A methionine, its flexible, nonpolar side chain set on a helix between two nearby aspartates, was the most distinctive residue of the site examined here. The target was a prophage protein from Enterobacterales, possibly a single domain of it, and the binder was a nanobody.

Target sequence: MHKQTFEAICHAENARALNLQAIAVLDMWMDTLTNHDEYEANKVAAIHTLIHAALEHIQKATEVRHVA

Starting nanobody: EVQLVESGGGVVQPGRSLRLSCAASGFIFSFYNMHWVRQAPGKGLEWIGNIDFGGDTDYNPSLKSLVTISRDDSTNTLYLQMNSLRAEDTAIYYCARSGPLYSSSTDLGGFSSWGKGTLVTVSS

Computed backbone of the complex, before any changes:
Amino acid sequence: MHKQTFEAICHAENARALNLQAIAVLDMWMDTLTNHDEYEANKVAAIHTLIHAALEHIQKATEVRHVA
Amino acid sequence: EVQLVESGGGVVQPGRSLRLSCAASGFIFSFYNMHWVRQAPGKGLEWIGNIDFGGDTDYNPSLKSLVTISRDDSTNTLYLQMNSLRAEDTAIYYCARSGPLYSSSTDLGGFSSWGKGTLVTVSS
Repeated sequence: MHKQTFEAICHAENARALNLQAIAVLDMWMDTLTNHDEYEANKVAAIHTLIHAALEHIQKATEVRHVA
Repeated sequence: EVQLVESGGGVVQPGRSLRLSCAASGFIFSFYNMHWVRQAPGKGLEWIGNIDFGGDTDYNPSLKSLVTISRDDSTNTLYLQMNSLRAEDTAIYYCARSGPLYSSSTDLGGFSSWGKGTLVTVSS
């Protein structure tokens, strides 16, 4: 594994950790909302979905690949 | 305040079917992933299955042919249909809530809210 590739994977792993922390905050935020908070809940859900999608891209970026 | 209230338990004969309900309040039910869990006398907790916020289900492989989980987001109600009941299905049945949206888990320690349970006794 090239040194530059290793450093890029480490940065991606740190980004994953920050995004997981953001998800935890969004989960706690959603947990404070009721059916009276529909507009706010829809915004929280939209952010939650975007961060989940970003985590999927980070997962692919951190996979080790063997070149044959 | 999050509340989960199970109902529909009772004494039933072996081979019969039973549908349990779980009435949810105090949260936006449609955004949350919901689970059924049971505890037979003298045994630990056994995860039955879940239904995610999108309506997709996943089941304990040992129970998959016997149970069906559904949800009605318009009435904030979770359901467990059980068929061909056996004496070993005697248990307290709980509904439980895990995380919202994509924050799903089958780890029982991660369920944020539990109902009080409803007793199902399968007996001749």

All structures and outcomes below were predicted by computation, and none was measured. Residues are numbered sequentially along each chain, not by an antibody scheme. Every edit was made in the binder, on the best design so far. The starting nanobody could not be placed on the target with confidence, so its contacts were unknown.

## Design 1: Ile28Val + Gly99Pro

The first design shortened Ile28 in CDR1 and replaced the flexible Gly99 in CDR3 with proline. Neither had a known partner on the target. The pair was predicted to be harmful and was dropped. No reliable binding mode emerged, and the two effects could not be separated.

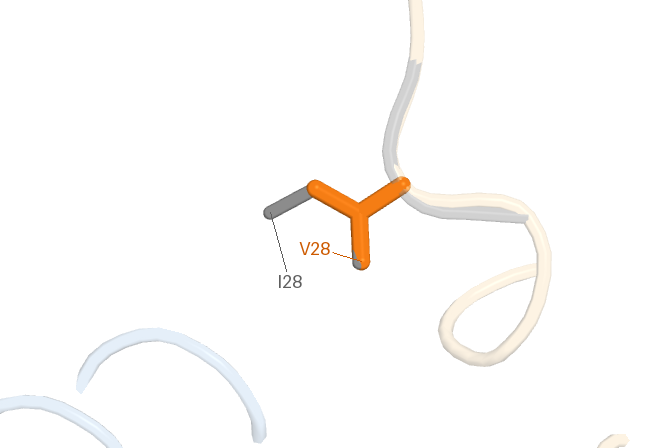
Ile28Val, with the old binder overlaid on the new pose, the old side chain gray and the new one orange; target residues, blue in these close-ups, were too distant to draw. In every panel, a dashed line is a polar contact in that particular model; a bond that most other predictions lack is treated as absent in the text.

## Design 2: Phe31Arg

Phe31 in CDR1, whose contacts were undefined, exchanged its aromatic ring for a long, positively charged side chain. The edit was expected to reduce affinity, and phenylalanine stayed. The complex remained uncertain, so a preference for a ring here was only a tentative inference.

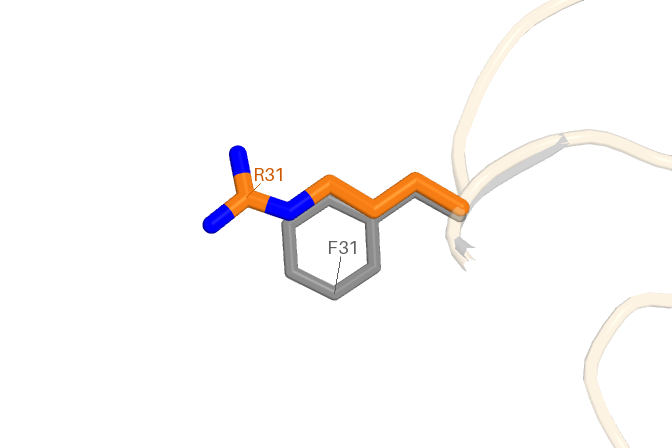
Phe31Arg, with the old binder overlaid on the new pose and no target residue near enough to draw.

## Design 3: Ser30Lys

Lysine replaced the small, polar Ser30 of CDR1, which had no assignable contacts. The prediction was that this would be harmful, and the edit was discarded. Without a dependable placement of either nanobody, the cause stayed unknown.

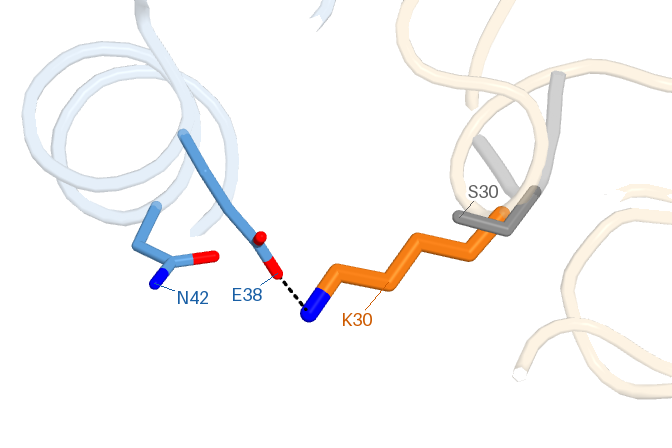
Ser30Lys, shown with target Glu38 and Asn42.

## Design 4: Ile28Lys + Arg97Val

This design added a positive charge in CDR1 and removed one at the base of CDR3, both at positions without established contacts. Together the edits were expected to reduce affinity, and neither was kept. The variant had no trustworthy pose to show which mattered more.

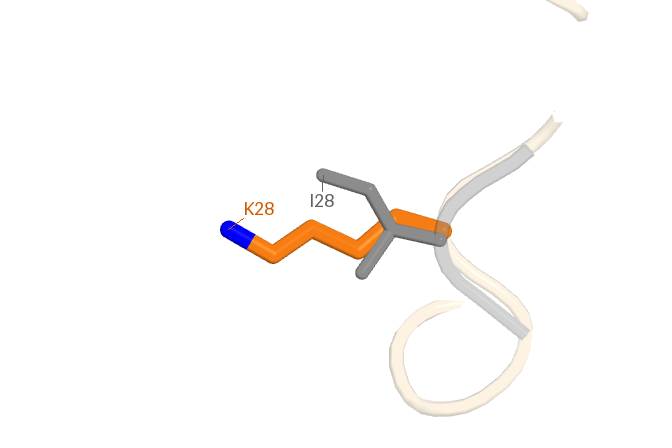
Ile28Lys, with the old binder superposed on the new pose and no target residue in range.

## Design 5: Gly26Phe + Pro100Met

Gly26 in CDR1 and Pro100 in CDR3, neither with a known partner, both became larger hydrophobic residues. The combination was predicted to be harmful and was set aside. Contacts again offered no explanation, although replacing glycine and proline may have altered the shapes of the loops.

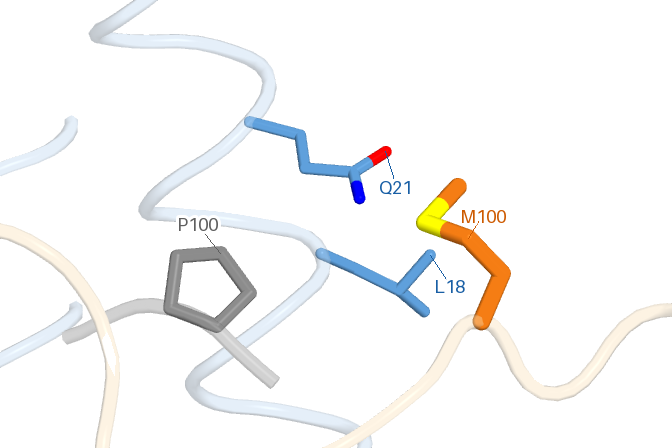
Pro100Met, with the old binder superposed on the new pose, beside target Leu18 and Gln21.

## Design 6: Tyr32Asn

Tyr32 in CDR1, its contacts likewise unresolved, gave up its ring for a short amide. Affinity was expected to fall, leaving the start as the best design so far. Lost aromatic surface was a possible cause, but no reliable structure supported it.

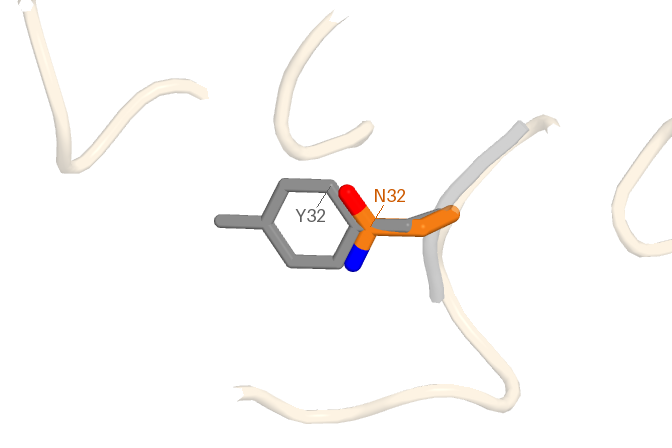
Tyr32Asn, with the old binder overlaid on the new pose and no target residue close enough to show.

## Design 7: Phe31Tyr

This edit added a single hydroxyl to Phe31, which had no defined place against the target. It was expected to enhance affinity and was carried forward. The nanobody now took a credible pose, with Tyr31 resting against target Met30, Ala41 and Ala45 and forming a hydrogen bond to target Asn42. The methionine and two small alanines probably offered a nonpolar bed for the ring, while the hydroxyl supplied a directional bond unavailable to phenylalanine.

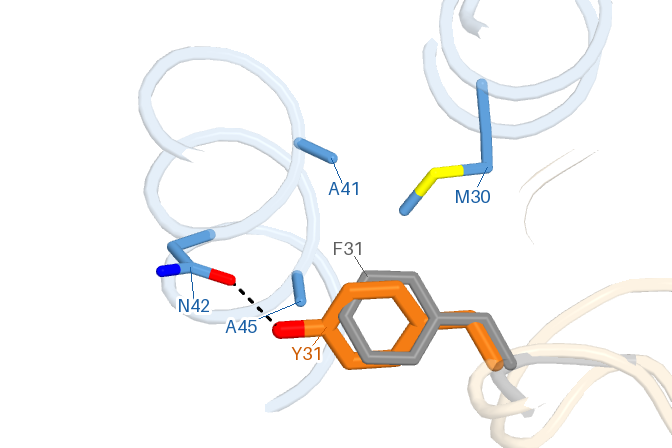
Phe31Tyr, shown with target Met30, Ala41, Asn42 and Ala45.

## Design 8: Ser30Lys

Ser30Lys was tried again, now beside Tyr31, where the serine made no lasting contact with the target. It was predicted to be very harmful and was rejected. The defined pose disappeared. Since lysine fared poorly in both backgrounds, its bulk or charge may have disturbed CDR1, although no serine contact accounted for the loss.

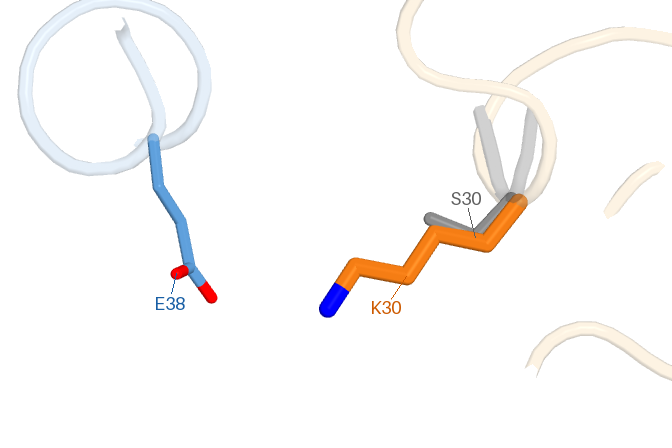
Ser30Lys, with the variant overlaid on the earlier pose, near target Glu38.

## Design 9: Tyr31Ala + Tyr102Thr

Two binder tyrosines were replaced at once. Tyr31 had occupied the patch around target Met30, and Tyr102 in CDR3 had lain against target His48, Thr49 and His52. The pair was expected to reduce affinity sharply, so both tyrosines stayed. The variant could not be placed reliably, plausibly because small side chains could not cover the surfaces the rings had, though each edit's share was unknown.

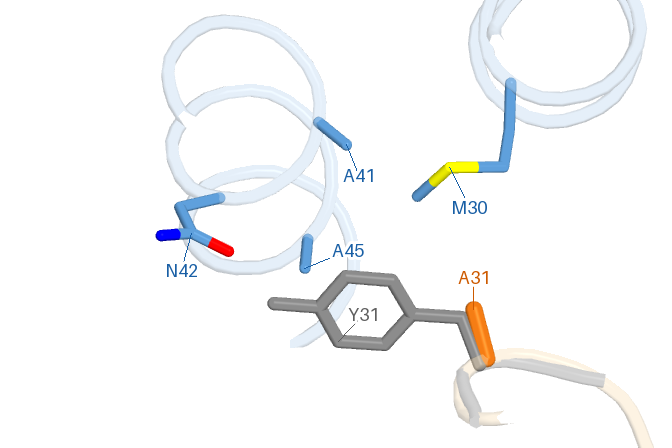
Tyr31Ala, with the variant overlaid on the earlier pose, among target Met30, Ala41, Asn42 and Ala45.

## Design 10: Ile28Tyr + Tyr102Ser

Ile28, which had leaned on target Leu33 and Thr34, grew into a tyrosine, while Tyr102, beside the two target histidines, shrank to serine. The design was predicted to be strongly harmful and was abandoned. No clear binding mode survived. Losing the ring at 102 was a plausible cause, but crowding at 28 could also have contributed.

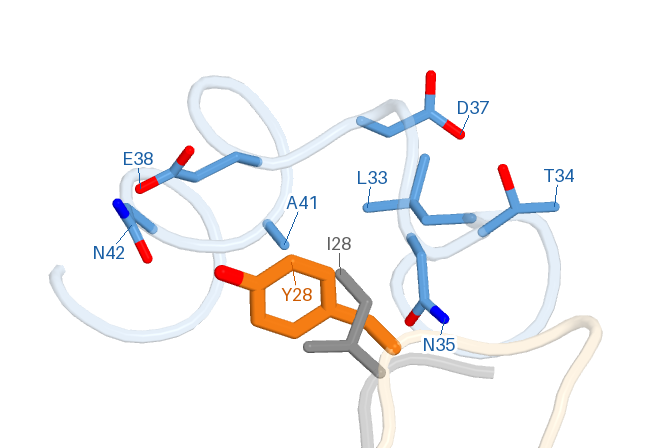
Ile28Tyr, shown with target residues including Leu33, Thr34, Asn35 and Glu38.

## Design 11: Pro100Ala

Alanine replaced Pro100, whose ring had sat against target Asp27 and Met30. A large reduction in affinity was expected, and proline was retained. The placement became uncertain. Proline probably both supplied contact surface and restrained the CDR3 backbone ahead of Tyr102.

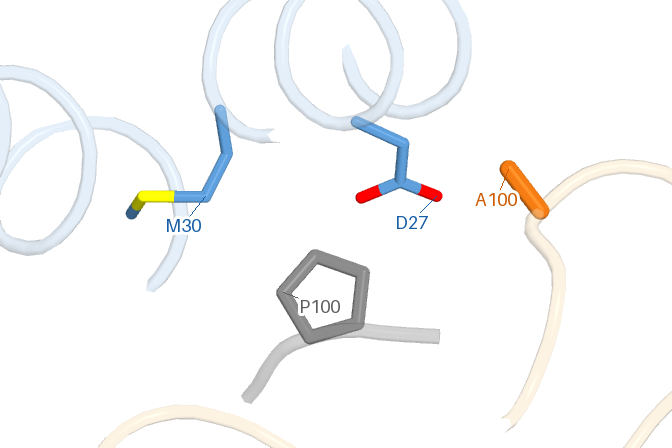
Pro100Ala, with the variant superposed on the earlier pose, beside target Asp27 and Met30.

## Design 12: Tyr102Asn + Ser103Lys

These edits altered adjacent CDR3 residues: Tyr102, which had covered target His48, Thr49 and His52, and Ser103, which had hydrogen-bonded to target Asp27 and His48. They were predicted to be very harmful and were not kept. No convincing complex remained. Asparagine presumably could not stand in for the ring, and lysine may have been too long for the serine's place, but neither was tested alone.

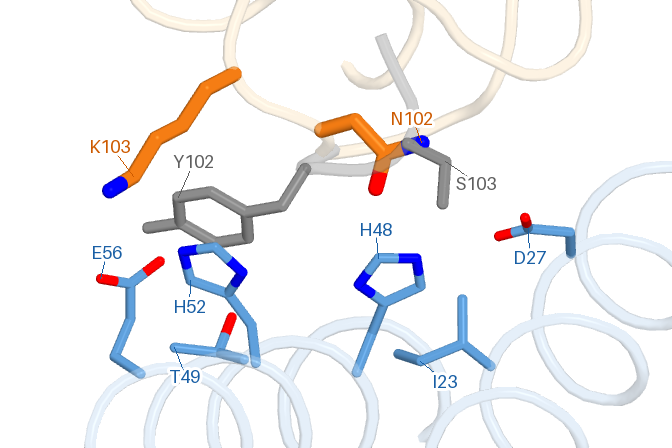
Tyr102Asn + Ser103Lys, with the variant overlaid on the earlier pose, near target Ile23, Asp27, His48, Thr49, His52 and Glu56.

## Design 13: Gly54Glu + Ser98Gly

Gly54 in CDR2 became glutamate and Ser98 in CDR3 became glycine; neither had touched the target consistently. The pair was predicted to be helpful and became part of the best design so far. The new residues made no stable contacts either. Elsewhere, binder Ile28 lost its contact with target Thr34, and binder Tyr32 lost its hydrogen bonds to the side chain and backbone of target Asp31. The contacts therefore did not explain the gain, and neither edit could be credited alone.

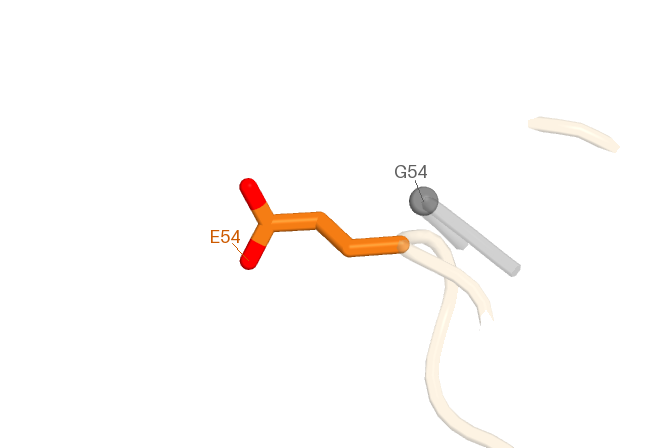
Gly54Glu, with no target residue near enough to draw.

## Design 14: Phe27Gln

Phe27 in CDR1, which had only grazed target Leu33, Thr34 and Asn35, was changed to polar glutamine. The edit was expected to reduce affinity greatly and was discarded. The pose was no longer well defined. Such light contacts seemed insufficient to explain this, so the ring may instead have supported the fold of CDR1.

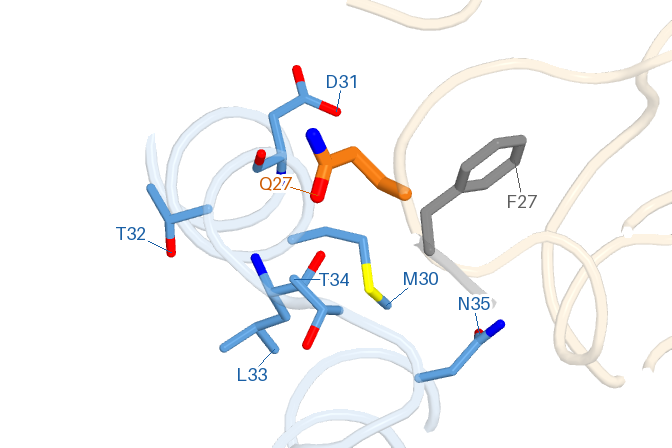
Phe27Gln, shown with the target stretch from Met30 to Asn35.

## Design 15: Tyr31Val

Valine took the place of Tyr31, which had contacted target Met30, Ala41 and Ala45 and bonded to target Asn42. This was predicted to be highly harmful, and tyrosine remained. The variant lacked a dependable pose. With phenylalanine and arginine also ranking below tyrosine, the position appeared to need both ring and hydroxyl, a reading consistent with the alanine-containing pair.

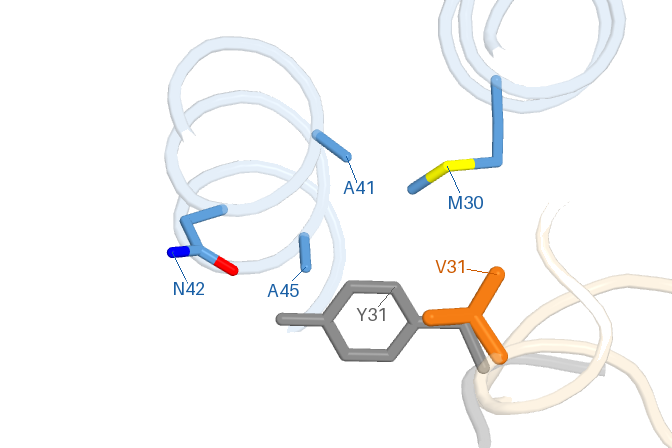
Tyr31Val, shown with target Met30, Ala41, Asn42 and Ala45.

## Design 16: Gly110Ser

Gly110, late in CDR3 and without persistent target contact, became serine. The edit was expected to enhance affinity and was kept. Serine found no regular partner on the target either, so any benefit was probably indirect, perhaps through a less flexible loop.

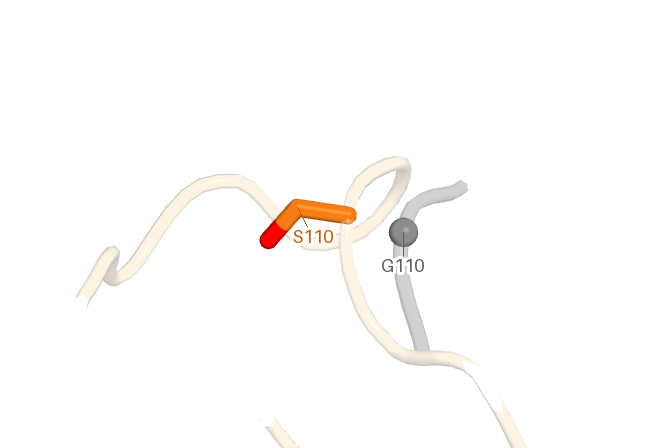
Gly110Ser, with no target residue in range.

## The resulting complex

Design 16 was the best overall, carrying Phe31Tyr + Gly54Glu + Ser98Gly + Gly110Ser. It was expected to enhance affinity greatly relative to the start, although its interface was modelled with only moderate confidence.

Final nanobody: EVQLVESGGGVVQPGRSLRLSCAASGFIFSYYNMHWVRQAPGKGLEWIGNIDFEGDTDYNPSLKSLVTISRDDSTNTLYLQMNSLRAEDTAIYYCARGGPLYSSSTDLGSFSSWGKGTLVTVSS

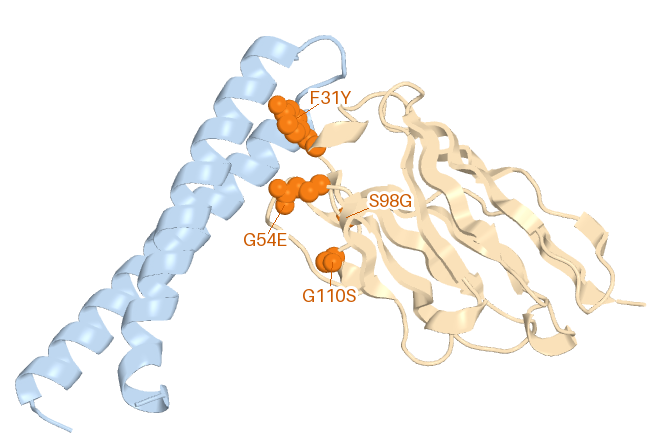
The whole final complex, with the target pale blue, the binder pale orange and the side chains that differ from the start as orange spheres.

## What the predictions favored

The predictions favored an interface carried by CDR1 and CDR3 on a largely helical surface. The clearest preference was for tyrosine at binder position 31, with its ring on target Met30, Ala41 and Ala45 and a hydrogen bond to target Asn42. Binder Tyr32 and the rigid Pro100 also gathered around target Met30, while binder Ile28 now lay against target Glu38.

Along CDR3, the favored design paired a positive Arg97 with target Asp31 in a salt bridge, set hydrophobic Leu101 against target Ala45 and His48, and laid aromatic Tyr102 across target His48, Thr49 and His52. The small, polar Ser103 hydrogen-bonded to target Asp27 and His48. These preferences were less certain, since binder positions 97, 102 and 103 were edited only in pairs and 101 was never varied.

The predictions disfavored shrinking the interface tyrosines, replacing Pro100, exchanging Phe27 for glutamine or placing lysine at binder position 30. Away from direct contact, they favored keeping Glu54 with Gly98, and Ser110, in the binder.